# Side-chain substitutions in a minibinder against a regulatory protein

The starting design is a helical, 83-residue minibinder that sits against its target, a regulatory protein or one domain of it, mainly through helix 3.

Target sequence: MRPLKKSIDDAGGVPDVAAACQVSPRAVYKWLSAESLPRTEYTGETDYAKRIADLATAKGKPFEADWLLVEAHPNKSQKTAA

Starting design: HRRELLRAIALLIREIERLMRIVRDHPELRPILRRRRRKLRRARRAGASAEERERAIRIAARAIRRIRILHRAEVAEAAAQNQ

Binder R62 and R66 hydrogen-bond to the target backbone around an acidic loop, and binder I59, I69, L70 and A73 pack along the site. Binder R65 and E77 form salt bridges with target D66 and K79, respectively, while I32 on helix 2 rests on target T43.

All structures and binding effects here are computational predictions, not laboratory measurements. Each candidate is built on, and compared with, the best design so far, called the incumbent.

1. The first candidate carries R66→K and A73→V on helix 3. Binder R66 hydrogen-bonds to the backbone of target E41 and T46, pairs with E41 and D47, and packs on E41 and L69; binder A73 touches target V70. The prediction is that this variant binds better, and it becomes the incumbent. Lysine keeps the polar contacts and the packing on target L69, while valine may cover target V70 more fully. Binder R62 also gains contact with target D47, and binder E77 now pairs with target K76. Neither substitution can be credited alone.

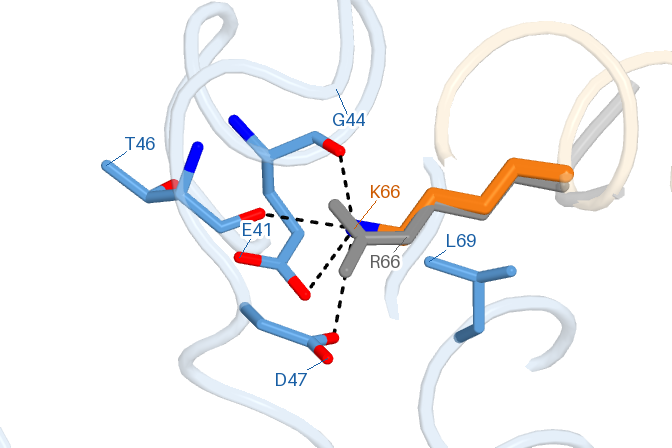
R66→K near target E41, T46, D47 and L69, with the old side chain gray, the new one orange and target residues blue. Throughout, dashed lines are the polar contacts of just the one model drawn; some don't hold up in repeat predictions, and the text doesn't count them.

2. I32→L alters the binder's contact with target T43, and K66→Y replaces the lysine paired with target E41 and D47. We would expect binding to be far weaker than the incumbent's. No reliable binding arrangement emerges, plausibly because tyrosine has no positive charge to offer those carboxylates.

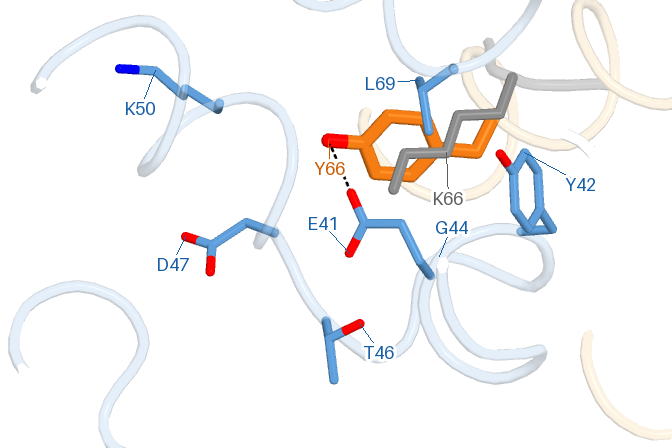
K66→Y near target E41, Y42, T46 and D47.

3. E28→Y changes a helix 2 residue that grazes target N75, and A63→H a helix 3 residue that grazes target T43 and G44. Predicted binding strength is much lower than the incumbent's. The placement is uncertain, and the faint original contacts do not explain the loss.

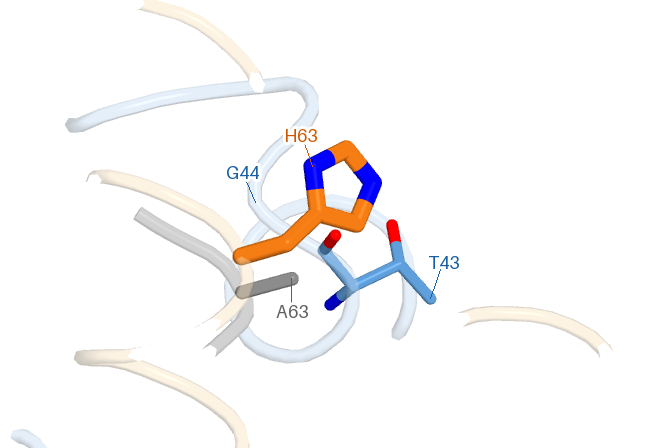
A63→H near target T43 and G44.

4. A63→N and I69→N put amides where the binder skims target T43 and G44 and packs against target D66. The predicted effect is sharply reduced binding. The candidate has no dependable docked position; burying polar groups without suitable partners may be costly.

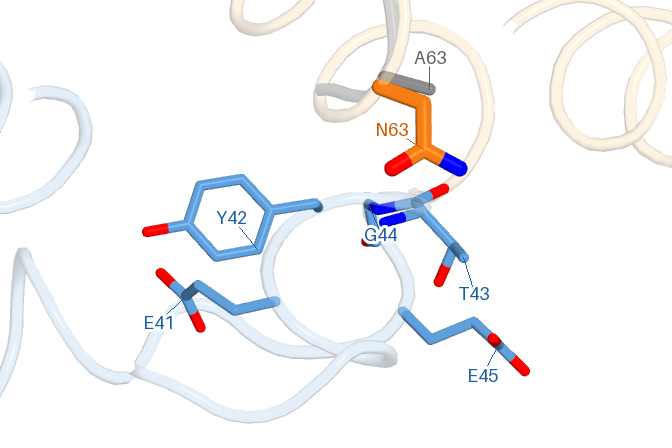
A63→N, overlaid on the earlier design's pose, near target Y42, T43 and G44.

5. A63→Y and K66→Y place aromatic rings at the binder's light contact with target T43 and G44 and at its salt bridges with target E41 and D47. This variant is modelled to bind far worse. Its orientation is unresolved. As in candidate 2, the missing charge is a likely contributor, and two rings may also crowd the site.

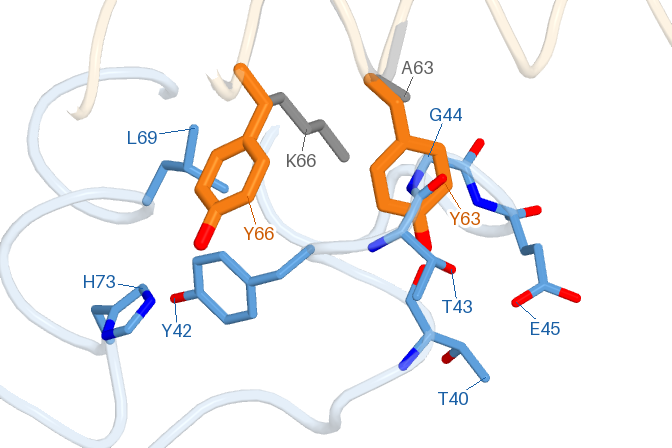
K66→Y and A63→Y, overlaid on the earlier design's pose, near target Y42, T43, G44 and L69.

6. E28→P and R36→T change helix 2 residues that brush target N75 and T43, respectively. They may render the binder much less potent than the incumbent, by prediction. Proline makes no lasting contact, threonine still brushes target T43, and binder R62 loses target D47. Binder I32, K39 and A63 gain contacts with target Y42, E45 and T43, respectively, which suggests that helix 2 shifts, perhaps distorted by proline.

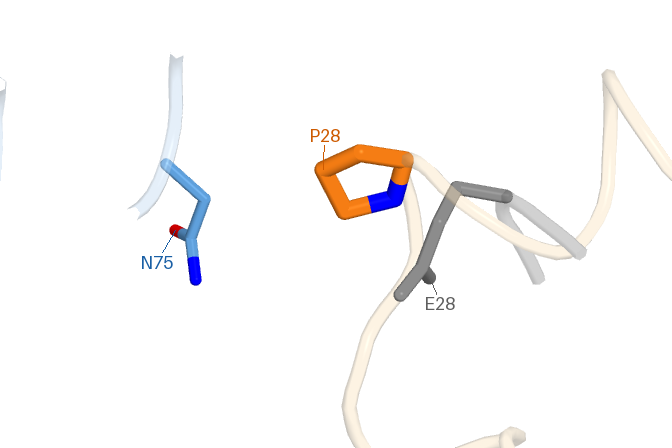
E28→P near target N75.

7. I32→F enlarges the binder residue on target T43, while I59→S shrinks the helix 3 residue lying on target G44 and E45. The prediction is that this variant binds much worse. It cannot be placed with confidence. Serine probably leaves the loop poorly covered, and phenylalanine may fit badly.

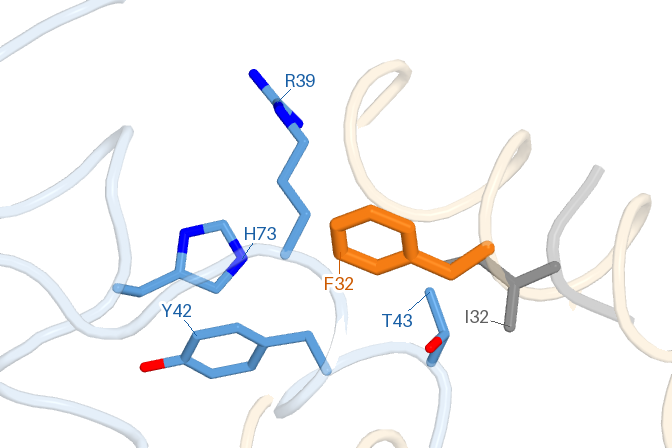
I32→F near target R39, Y42, T43 and H73.

8. E28→D shortens the binder side chain near target N75. R62→K replaces the arginine that hydrogen-bonds to the target G44 backbone and packs on G44 and D47. Binding is expected to be far weaker than the incumbent's. No trustworthy complex emerges although both charges are conserved, so arginine's reach and flat hydrogen-bonding group may matter here.

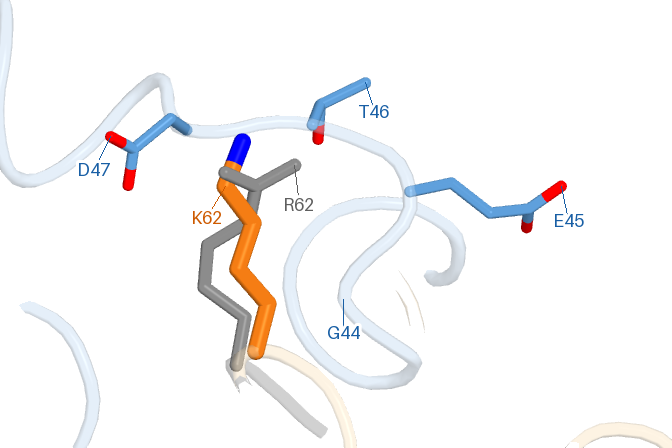
R62→K near target G44, E45, T46 and D47.

9. I59→F and L70→R replace binder residues that pack on target G44 and E45 and on target Y42 and H73, respectively. Computed binding strength falls well below the incumbent's. The docking is uncertain. Arginine may bury a charge where leucine fits against rings, and phenylalanine may be the wrong shape for the loop.

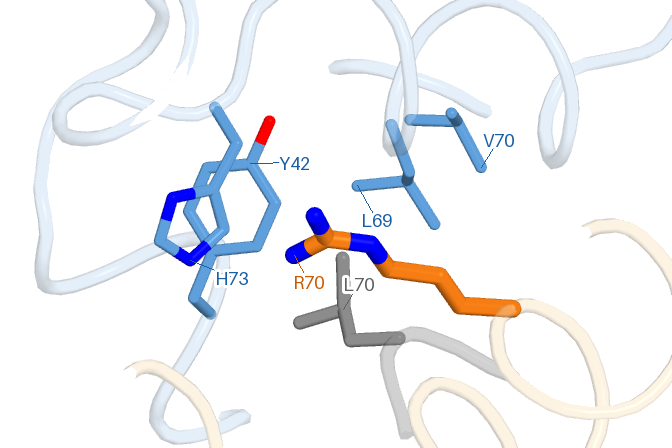
L70→R near target Y42, L69, V70 and H73.

10. I32→L, at the contact with target T43, is combined with R35→S, at a helix 2 position with no consistent target contact. The predicted effect is greatly reduced binding. Leucine only grazes target Y42 and T43, and serine finds no partner. Isoleucine's branching may pack better, though losing positive charge near an acidic surface could also contribute.

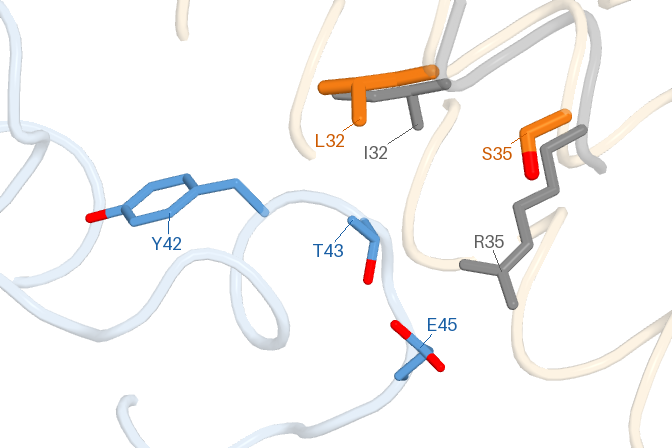
I32→L and R35→S near target Y42, T43 and E45.

11. R36→L changes a binder residue that skims target T43, and R65→E reverses the charge paired with target D66. This variant is modelled to bind far worse. Leucine still skims target T43 and binder K66 gains packing on target E41, but the new glutamate makes no stable contact. The lost salt bridge, with possible repulsion, is the likely cause.

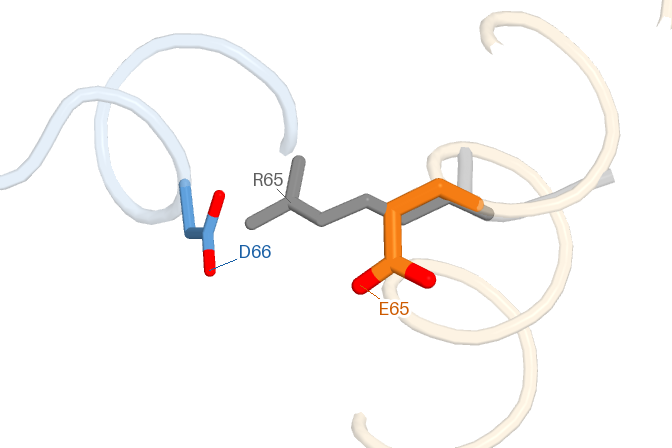
R65→E near target D66.

12. R65→P and I69→D replace the binder's salt bridge and its packing contact with target D66. The pair is predicted to make the binder much less potent than the incumbent. No convincing placement results. Proline may disrupt helix 3, and aspartate would set one negative charge beside another.

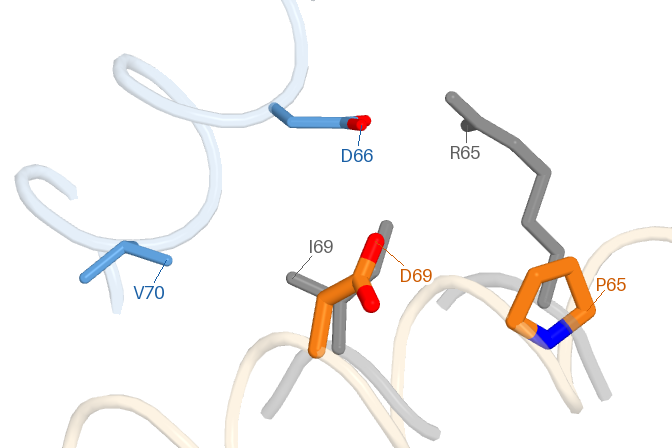
I69→D and R65→P near target D66 and V70.

13. R62→K and K66→S alter the binder residues that hydrogen-bond to the backbone of target G44 and of target E41 and T46, respectively. The prediction is that this variant binds far worse. Its position on the target is unclear. Serine is short and neutral, so it probably cannot replace the salt bridges with target E41 and D47.

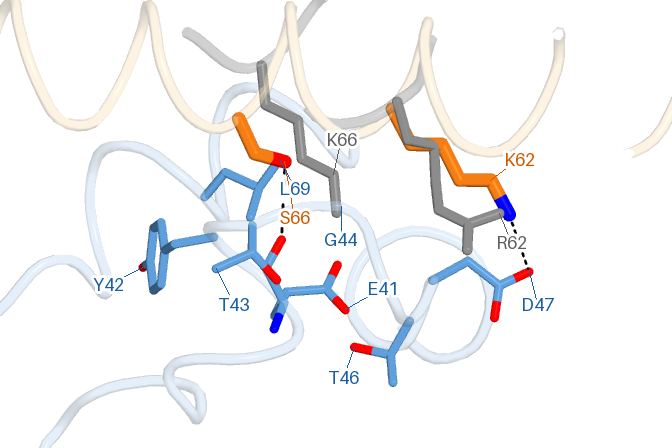
K66→S and R62→K near target E41, G44, T46 and D47.

14. L70→Q changes the binder residue packed on target Y42 and H73, and E77→P the helix 3 residue paired with target K76. We would expect binding to be much weaker than the incumbent's. Glutamine packs on and hydrogen-bonds to target H73 but loses Y42, while proline has no lasting partner. The new hydrogen bond apparently cannot offset the lost packing and salt bridge.

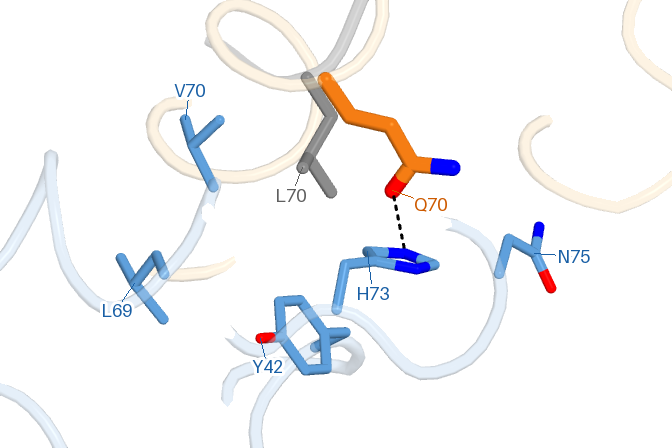
L70→Q near target Y42, V70 and H73.

15. K66→M and E77→K change the binder's charged partners for target E41 and D47 and for target K76. Predicted binding strength is far lower than the incumbent's. No reliable arrangement is found. Methionine approximates lysine's length without its charge, and the new lysine may repel target K76.

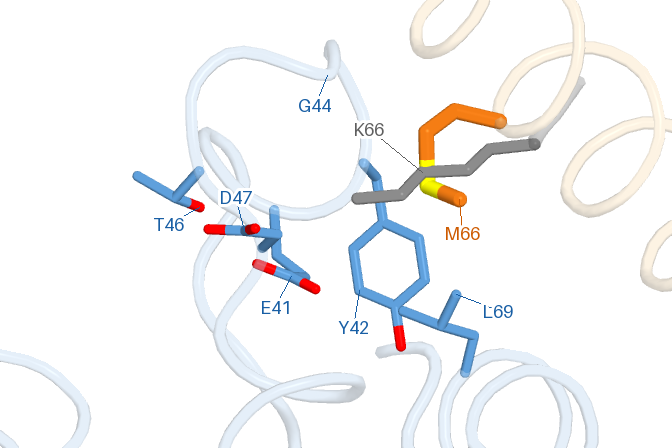
K66→M near target E41, T46, D47 and L69.

16. R35→N changes a binder position with no regular partner, and R62→Q the residue contacting target G44 and D47. The predicted effect is a large drop in binding. Asparagine remains unengaged. Glutamine packs on target G44 but loses the backbone hydrogen bond and the D47 contact, again suggesting that arginine suits this loop.

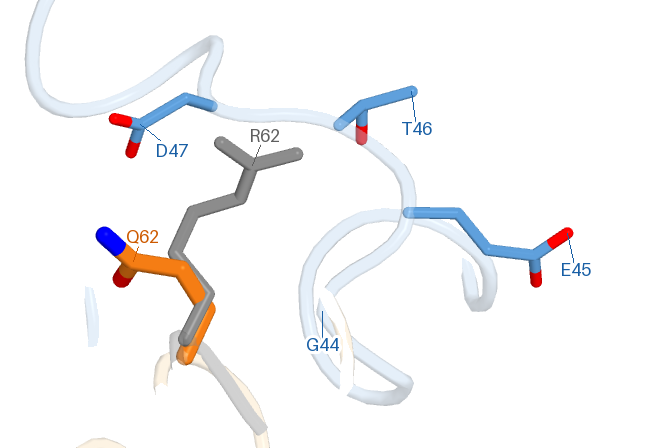
R62→Q near target G44, E45, T46 and D47.

17. A63→L enlarges the binder residue grazing target T43 and G44, and Q81→R changes a residue late in helix 3 with no persistent contact. This variant is modelled to bind better and becomes the incumbent. Leucine packs on target T43, and binder R62 gains a salt bridge with target D47. Binder R81 stays unengaged, so the added nonpolar packing is the likelier explanation, although the two substitutions are not tested separately.

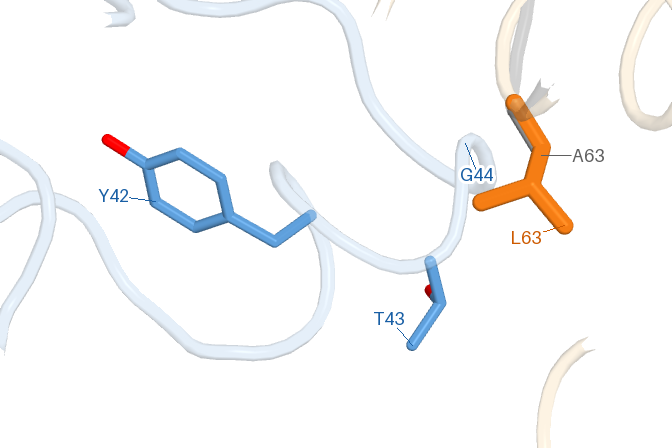
A63→L near target Y42, T43 and G44.

The best design overall is candidate 17, which carries A63→L, R66→K, A73→V and Q81→R. It is predicted to bind far better than the starting design, and its interface is modelled with confidence.

Final design: HRRELLRAIALLIREIERLMRIVRDHPELRPILRRRRRKLRRARRAGASAEERERAIRIAARLIRKIRILHRVEVAEAAARNQ

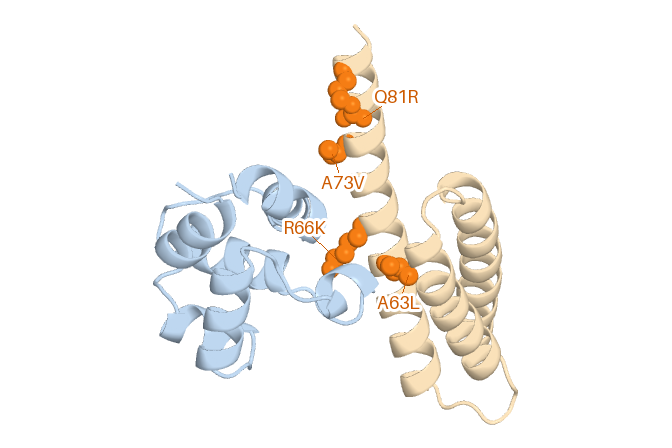
The final complex, with the target pale blue, the binder pale orange and side chains that differ from the start shown as orange spheres.

Against this target, the predictions favor long, positively charged side chains facing the acidic residues. These are arginine at binder 62 for the target G44 backbone and D47, arginine at 65 for target D66, and lysine at 66 for target E41, D47 and the nearby backbone. Glutamate at binder 77 complements target K76. Around these charges, the predictions favor aliphatic packing: binder I32 and L63 on target T43, I59 on target G44 and E45, I69 on target D66, L70 on target Y42, V70 and H73, and V73 on target V70.

The predictions disfavor removing or reversing these charges, putting polar or aromatic residues at the packing positions, and introducing proline into the helices. Even conservative substitutions, such as R62→K and I32→L, appear only in candidates with much weaker predicted binding. Because every candidate changes two residues, these preferences remain inferences at any single position.